Substitutions in a minibinder directed against elongation factor 4

The target was bacterial elongation factor 4, possibly a single domain of the protein.

Target sequence: MIEEILEPIANVEVVGPEEFAGNIMALAQEYRGKLKNMDYIDATRVVWHYELPMGEIIIDFYDRLKSATKGYATMNYEFKGYQADNLVKLDIFINNEKVEALTWVVHYDKAYYLGRDAVEKLKTLIPKHLFAIPLQAGLGNKIIARENISAIKKDVLAKCYGGDVSRKRKLLQKQKEGKKRMKAIGNVEIPTDTFVKMITRD

Starting binder sequence: SKEPTPMDRKQYKRLADGLASMLAKKGKITKEEAEEYKRQGVEYLRRIFEEPSPEAVQKLFDLLFELRQKLKRN

Structure prediction before any mutation:
């Protein structure tokens, strides 16, 4: 039997003006919310009771809720429990090596989009090196998105003035040391803000 | 089996670490404060594995929410 992936679910109370009801409900639906109840506090304020995946909430739901309601909506949340869904493990490969620190559990319906978005973001987040860096996203044994970070152009070497062999040799040594350092970094945790930047929606 | 996947819990800890690091780089918290947030994330993840309780999950997400809010302030 394929193991079900459980995700943490929160009970979420959104309080806000009725005039923003359409915006609030559309946003909650985008974040896989299930409307459980809707109560009027008074003539103009409403409480929406949602069940939302906590993983969706923590990305940027609150910020977008504030934007969609001109700052007037608020929310409270409380962990409800785990629920199974069509969740898949999105693997990230940098320089042909799986990076566990960037593994990301996503909903199946969004996996191809998120995989492509992730490698495109990683292309901008990882600086160029003295060698090309292939980037891939995969679901299980299937690669669903690819990008490549080009190597630093030879302009560094071409700026050796007057054919100075000593400067050229020093520059080449710096490139070798940089490549060796990056390999060592490749065996250590990726900078911790890379994951945040990779998964952040716009 | 209906067990929660460890990948879900670990990714949230990675998110907390990343947010703490970003706050420190922006000068919104000290490096020492960032390390304390990261240590709290390790503790909450450990509790989720050893004695899973709604409180441990709630605390991990409270940490994430706090860090998100601090990051959005200018």
């Amino acid at each position: 039997m394929i193991e079900e992936i459980l995700e943490p679910i929160a009970n979420v109370e959104v309080v806000g003006p009725e005039e923003f009801a359409g915006n609030i409900m559309a946003l909650a639906q985008e974040y896989r919310g299930k409307l459980k109840n809707m109560d009027y506090i008074d003539a103009t304020r409403v409480v929406w009771h949602y069940e939302l995946p906590m993983g969706e909430i923590i990305i940027d739901f609150y910020d977008r809720l504030k934007s969609a309601t001109k700052g007037y909506a608020t929310m409270n949340y409380e962990f409800k429990g785990y629920q199974a869904d069509n969740l898949v493990k999105l693997d990230i490969f940098i320089n042909n090596e799986k990076v566990e620190a960037l593994t990301w559990v996503v909903h199946y319906d969004k996996a191809y989009y998120l995989g492509r978005d992730a490698v495109e973001k990683l292309k901008t987040l990882i600086p160029k090196h003295l060698f090309a860096i292939p980037l891939q996203a995969g679901l299980g044994n299937k690669i669903i998105a690819r990008e490549n970070i080009s190597a630093i152009k030879k302009d560094v070497l071409a700026k050796c003035y007057g054919g100075d062999v000593s400067r050229k040799r020093k520059l080449l040594q710096k490139q070798k040391e940089g490549k060796k350092r990056m390999k060592a970094i490749g065996n250590v945790e990726i900078p911790t803000d890379t994951f945040v930047k990779m998964i952040t929606r716009d | 089996s209906k067990e929660p996947t460890p990948m879900d819990r670990k990714q949230y800890k990675r998110l907390a670490d990343g947010l703490a690091s970003m706050l420190a780089k922006k000068g919104k918290i000290t490096k020492e404060e960032a390390e304390e947030y990261k240590r709290q994330g390790v503790e909450y993840l450990r509790r989720i594995f050893e004695e899973p309780s709604p409180e441990a999950v709630q605390k991990l997400f409270d940490l994430l929410f706090e860090l998100r809010q601090k990051l959005k302030r200018n």

All structures and changes in binding described here were predicted, and none was measured.

In the first round, the binder bearing Leu15Pro and Gln58Leu was predicted to engage the target far less tightly than the starting design. Leu15, in the binder's first helix, had rested against target Ile58 and Val196, while Gln58, in the third helix, had hydrogen-bonded to the backbone of target Phe79. The variant could not be placed reliably on the target. Proline disrupts helices and a leucine side chain cannot form hydrogen bonds, so either substitution could have contributed.

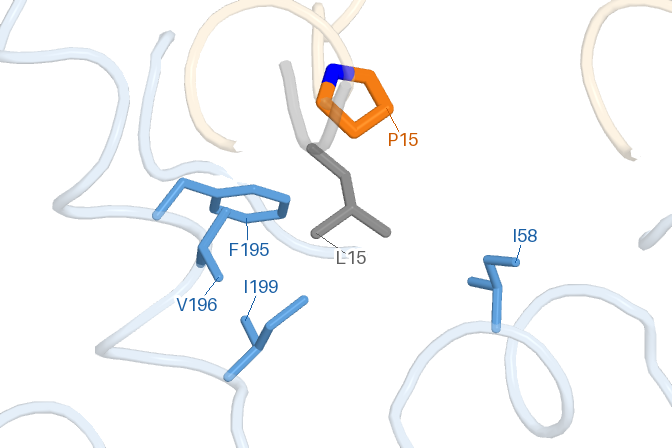
Leu15Pro, laid onto the earlier design's pose near target Ile58, Phe195, Val196 and Ile199, with the old side chain in gray, the new one in orange and target residues in blue. The close-ups each come from a single predicted structure, whose polar contacts are dashed; only those that persist from model to model count as bonds in the text.

Gln58Leu alone was harmful to predicted binding. The leucine lay against target Tyr77, and binder Tyr12 gained contact with target Ile58, but the hydrogen bond to the Phe79 backbone was gone. Nonpolar contact appeared to be a poor replacement for a polar bond to this target strand.

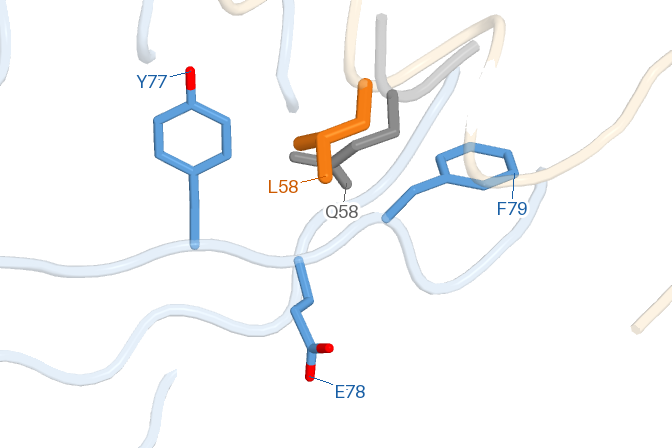
Gln58Leu beside target Tyr77, Glu78 and Phe79.

The Leu15Gly variant was assessed next, and its modelled binding was much weaker than that of the starting design. No dependable binding arrangement emerged. Glycine offers no side chain to cover target Ile58 and Val196 and also destabilizes helices, so the loss may have reflected both packing and folding.

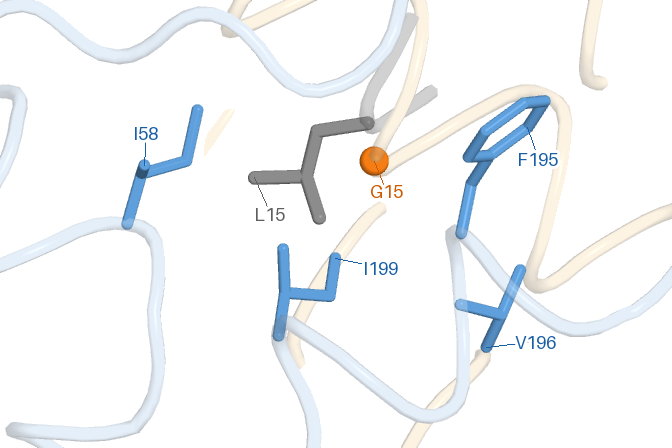
Leu15Gly near target Ile58, Phe195, Val196 and Ile199.

Ser1His left the predicted interaction essentially alone. Neither serine nor histidine made a lasting target contact from the binder's amino terminus, and the starting sequence remained the working design.

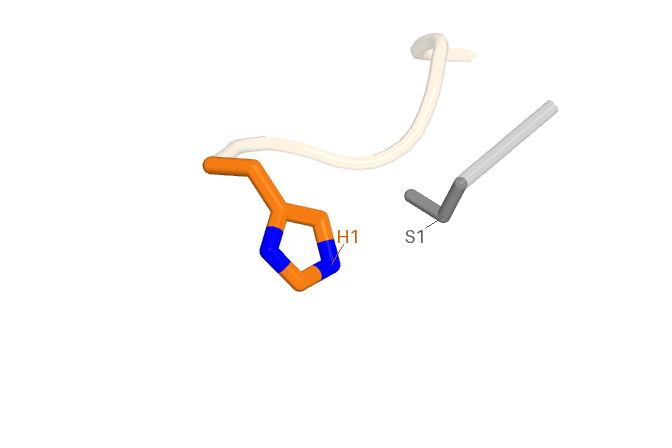
Ser1His, with the old binder laid onto the new pose and no target residue near enough to draw.

The binder bearing Met7Asp was expected to engage the target about as tightly as the working design. Met7, in the amino-terminal loop, had no consistent partner. Aspartate formed a salt bridge with target Lys89 but also approached the like charge of target Glu100, and binder Arg14 lost contact with target Phe195. These effects may have cancelled, and the substitution was not retained.

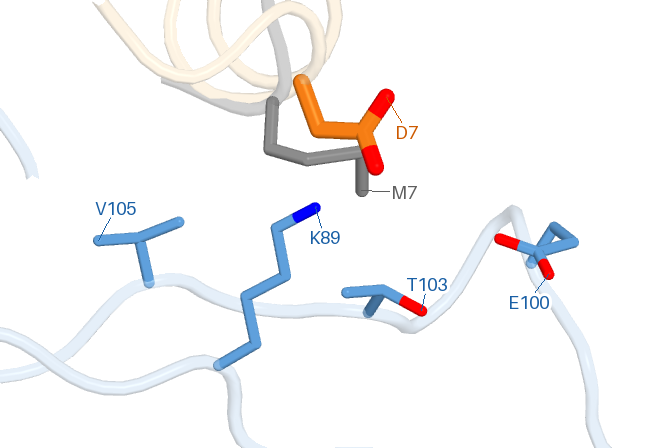
Met7Asp among target Lys89, Glu100, Thr103 and Val105.

Glu66Lys was beneficial to computed binding and entered the working design. Neither residue at this third-helix position held a contact with the target. Nearby binder Arg68, however, gained salt bridges with target Asp63 and Asp202 and packing against Thr200. The benefit was therefore probably indirect, perhaps because replacing a negative charge with a positive one suited a helix facing these acidic residues.

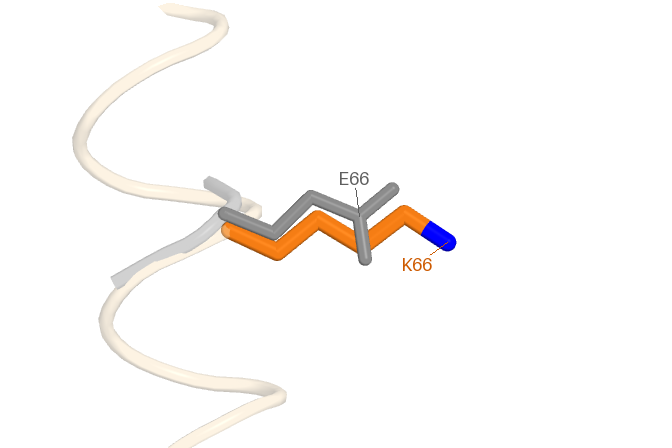
Glu66Lys, with no target residue near enough to draw.

For the Lys25Tyr variant, predicted binding was weaker than that of the working design. Lys25, in the first helix, had formed a salt bridge with target Asp193. Tyrosine instead hydrogen-bonded to and lay against target Arg181, while binder Arg68 lost its bridge to Asp202. Although binder Gln11 and Tyr12 both gained contact with target Trp104, the charge pairs seemed to be worth more than what replaced them.

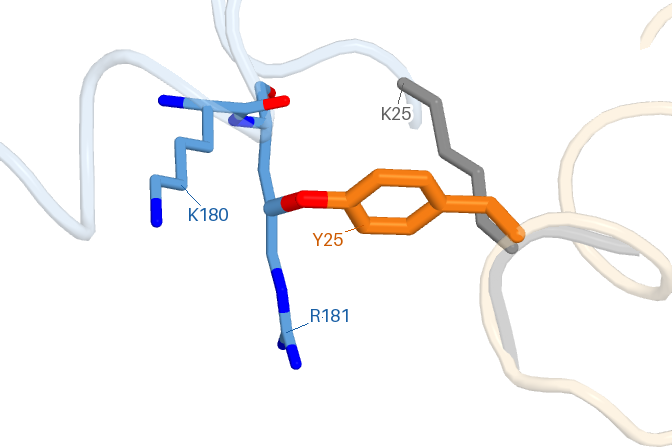
Lys25Tyr near target Lys180 and Arg181, with the old binder laid onto the new pose.

Tyr12Thr greatly weakened the modelled interaction. From the first helix, the tyrosine had packed against target Pro8 and Gly55, whereas threonine kept no steady contact. Binder Arg14 also lost its hydrogen bond to the backbone of target Thr103, and Arg68 its salt bridge with Asp63. A short, branched side chain was probably unable to fill the space that the ring had occupied.

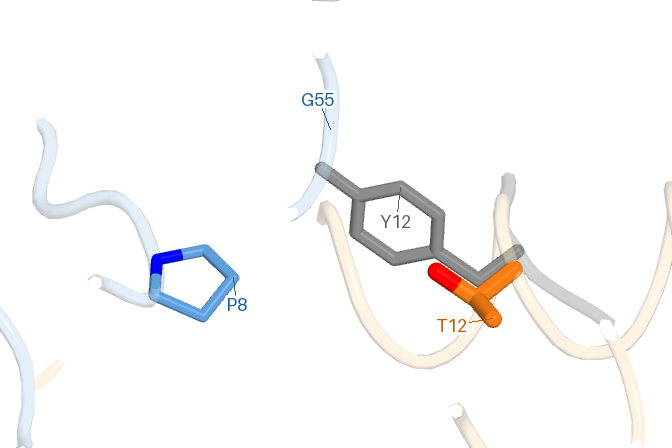
Tyr12Thr beside target Pro8 and Gly55.

The binder bearing Gln11Glu and Leu15Asn was predicted to hold the target far less tightly than the working design. Gln11 had hydrogen-bonded to the backbone of target Val105 and touched Phe195, and Leu15 now lay against target Val196 and Ile199. The variant had no credible pose. Glutamate lacks glutamine's amide donor, and asparagine, like proline and glycine, is a poor substitute for a hydrophobic, helix-favoring leucine. The two effects could not be separated.

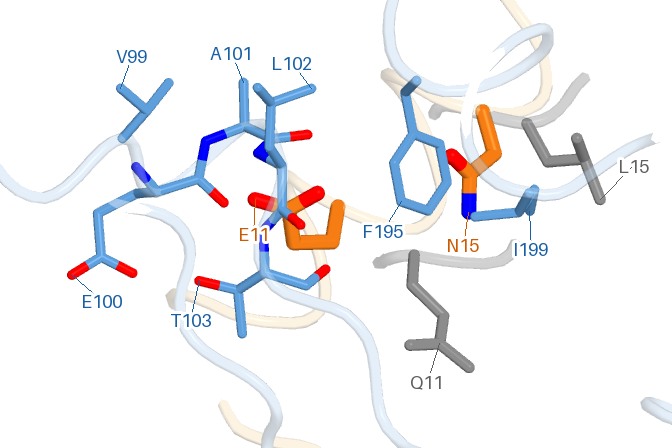
Gln11Glu and Leu15Asn, laid onto the earlier design's pose near target Glu100, Ala101, Thr103, Phe195 and Ile199.

For predicted binding, Leu19Phe was inconsequential. The ring preserved this first-helix position's contact with target Val196 and extended it to Thr200, while binder Arg68 lost its hydrogen bond to the backbone of target Ile58 and its salt bridge with Asp63. The site apparently accepted a larger hydrophobic residue without net benefit, and leucine was kept.

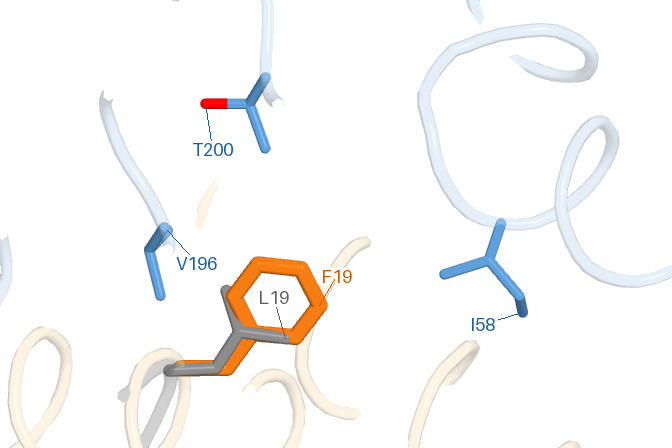
Leu19Phe near target Ile58, Val196 and Thr200.

The Pro52Gly variant showed stronger computed binding than the working design and replaced it. This position, in the loop preceding the third helix, had no stable target contact with either residue. Elsewhere, binder Pro6 and Met7 gained packing against target Tyr82, and Arg14 bonded to the backbone of target Glu100. Binder Tyr12 lost contact with target Gly55, and Leu15 with Val196 and Ile199. A more flexible loop may have let the binder settle differently, although the contacts alone did not explain the gain.

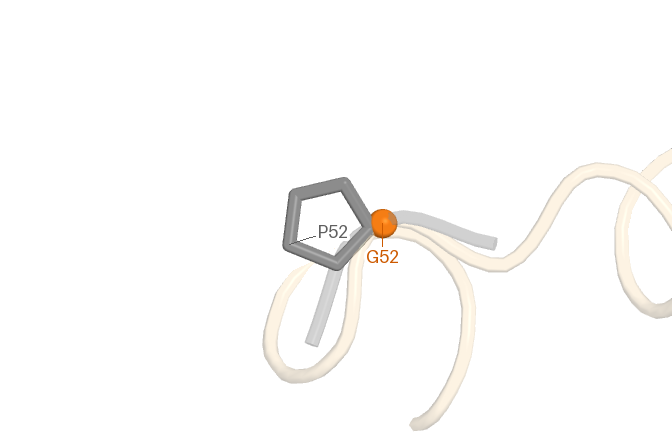
Pro52Gly, with no target residue near enough to draw.

Gln58Phe sharply weakened the predicted interaction. By this stage Gln58 was hydrogen-bonded to the backbones of both target Tyr77 and Phe79. Phenylalanine packed against target Met54, Tyr77, Glu78 and Phe79 but could form neither bond, and binder Pro6 and Met7 came away from target Tyr82. As with leucine, added nonpolar contact did not appear to compensate for the missing amide.

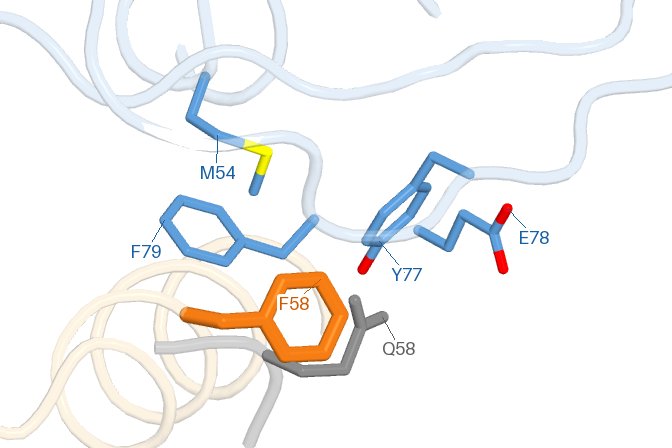
Gln58Phe among target Met54, Tyr77, Glu78 and Phe79.

The binder bearing Thr5Ser and Asp17Phe was predicted to engage the target more tightly, and both substitutions were carried forward. Serine kept the loop's backbone hydrogen bonds with target Glu4 and Leu6, gave up threonine's bond to Glu3 and packed against Ile5. Position 17, in the first helix, had no persistent target contact before or after. Binder Arg14 gained contact with target Ile199, Lys25 regained its salt bridge with Asp193, and Leu19 shifted from Val196 to Thr200. Neither substitution was tested alone, so the gain belonged to the pair.

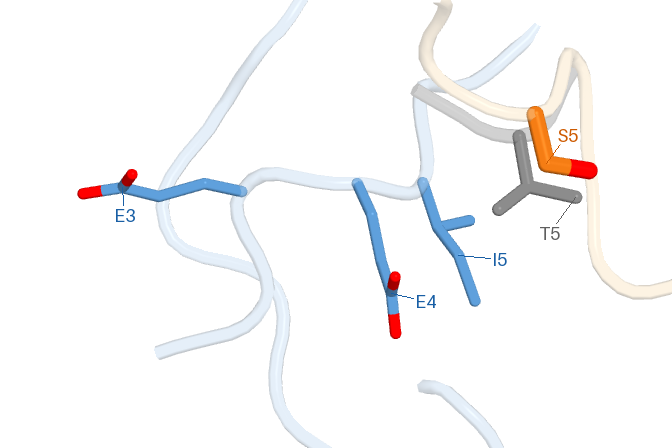
Thr5Ser beside target Glu3, Glu4 and Ile5.

Phe65Tyr was very harmful to modelled binding. The third-helix phenylalanine had packed against target Tyr62 and Tyr77, whereas tyrosine contacted Ile58 and Tyr62. Binder Gln69 also lost contact with target Tyr62, and Ser5 with target Ile5. The added hydroxyl found no hydrogen-bonding partner on the target and may have pushed the ring out of a closely fitting site.

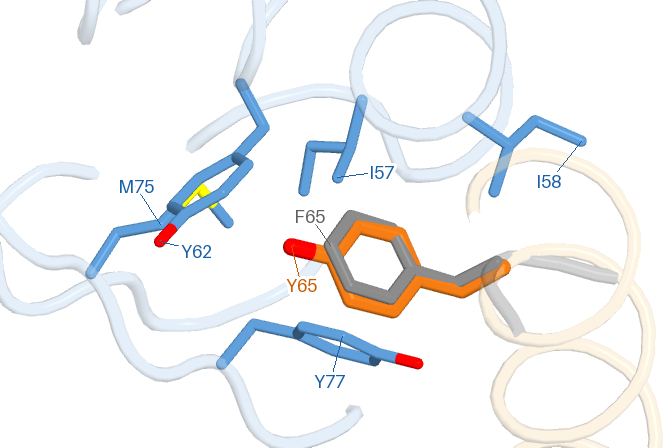
Phe65Tyr among target Ile57, Ile58, Tyr62, Met75 and Tyr77.

In the variant combining Met22Arg and Val57Trp, predicted binding was far weaker than in the working design. Met22, in the first helix, had lain against target Val196, Lys197 and Asp202. Arginine kept the Val196 contact, hydrogen-bonded to Thr200 and formed a salt bridge with Asp202. In the third helix, tryptophan retained valine's contact with target Phe79, reached Pro8 and hydrogen-bonded to Tyr82. However, binder Pro4 lost contact with target Leu6, and Ser5 lost its backbone bond with Glu4 and its packing against Ile5. The added bulk may have displaced the amino-terminal loop, though neither substitution could be singled out.

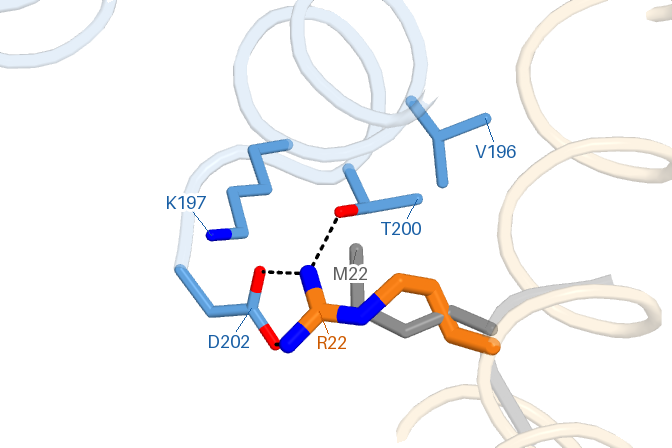
Met22Arg near target Val196, Lys197, Thr200 and Asp202.

Together, Ser5Asp and Pro6Glu weakened the computed interaction. Aspartate lost serine's backbone bonds with target Glu4 and Leu6 and its packing against Ile5, and only grazed Lys89. Glutamate lost proline's contact with target Tyr82, and neighboring binder Pro4, Met7 and Asp8 also lost contacts. Repulsion from the target's acidic amino-terminal segment, or the loss of proline's rigidity, could have loosened the loop.

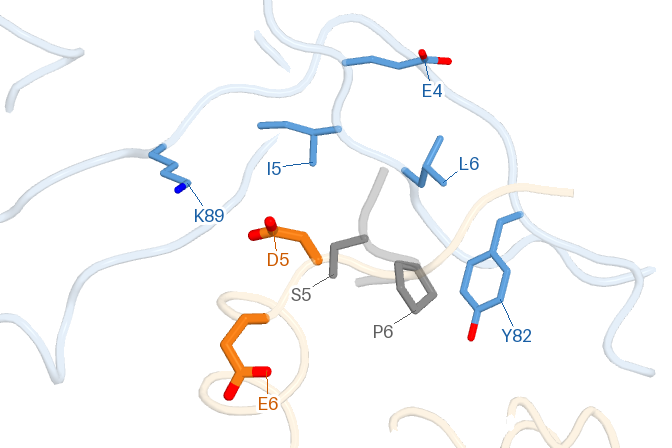
Ser5Asp and Pro6Glu near target Glu4, Ile5, Leu6, Tyr82 and Lys89.

The binder bearing Phe61Tyr was expected to engage the target much less tightly than the working design. Both third-helix residues packed against target Pro8, Met54 and Ile58 and bonded to Tyr77 through the binder backbone, so the local contacts did not explain the result. Burying a hydroxyl among nonpolar side chains may have been costly. The amino-terminal loop also shifted, with binder Pro6 gaining contact with target Glu7 and Pro8 while Pro4 and Ser5 lost contacts with Glu4, Ile5 and Leu6.

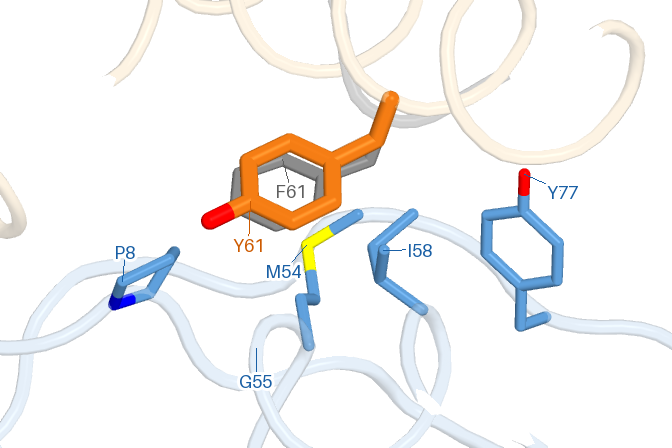
Phe61Tyr among target Pro8, Met54, Gly55, Ile58 and Tyr77.

Gln58Asn was strongly detrimental to predicted binding. Asparagine kept the hydrogen bond to the backbone of target Phe79 and packed against that residue, but lost the bond to Tyr77. Being one methylene shorter, it was probably unable to span both backbone sites. Taken with the leucine and phenylalanine variants, this suggested that the position needed both an amide and the reach of glutamine.

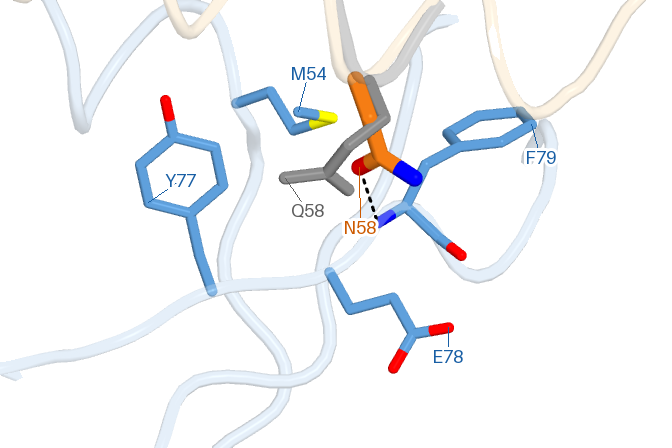
Gln58Asn near target Met54, Tyr77, Glu78 and Phe79.

The best design overall carried Thr5Ser, Asp17Phe, Pro52Gly and Glu66Lys. It was predicted to bind far better than the starting design, and its interface was modelled with confidence.

Final binder sequence: SKEPSPMDRKQYKRLAFGLASMLAKKGKITKEEAEEYKRQGVEYLRRIFEEGSPEAVQKLFDLLFKLRQKLKRN

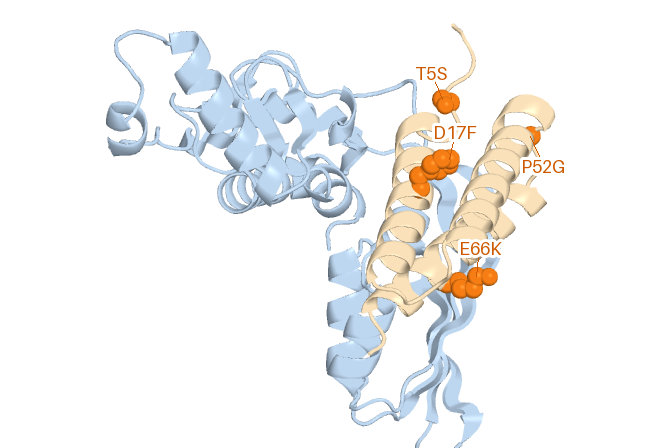
The final complex, with the target in pale blue, the binder in pale orange and side chains that differ from the start as orange spheres.

The predictions favored a binder whose third helix offered glutamine at position 58 to the backbone of target Tyr77 and Phe79, phenylalanine at 61 to target Pro8, Met54 and Ile58, and phenylalanine at 65 to target Tyr62 and Tyr77. Binder Asp62, Arg68 and Lys72 added polar contacts but were never varied. In the first helix, the predictions favored a large ring at 12, leucine at 15, leucine or phenylalanine at 19, and lysine at 25 opposite target Asp193. Tyr12 and Leu15 had no steady target contact in the final model, so part of their value may have been structural. The amino-terminal loop fared best with Ser5 and Pro6, pairing its backbone with target Glu4 and Leu6.

The changes to avoid, by the same predictions, were hydroxyls on the two third-helix rings, a shorter or nonpolar residue at 58, helix-weakening residues at 15, paired acidic residues at 5 and 6, and combined enlargement of 22 and 57. New contacts alone did not ensure better predicted binding, and three of the four retained substitutions lay at positions with no steady target contact. The modelled target thus favored a binder that preserved its close-fitting side chains and backbone hydrogen bonds and was adjusted around them.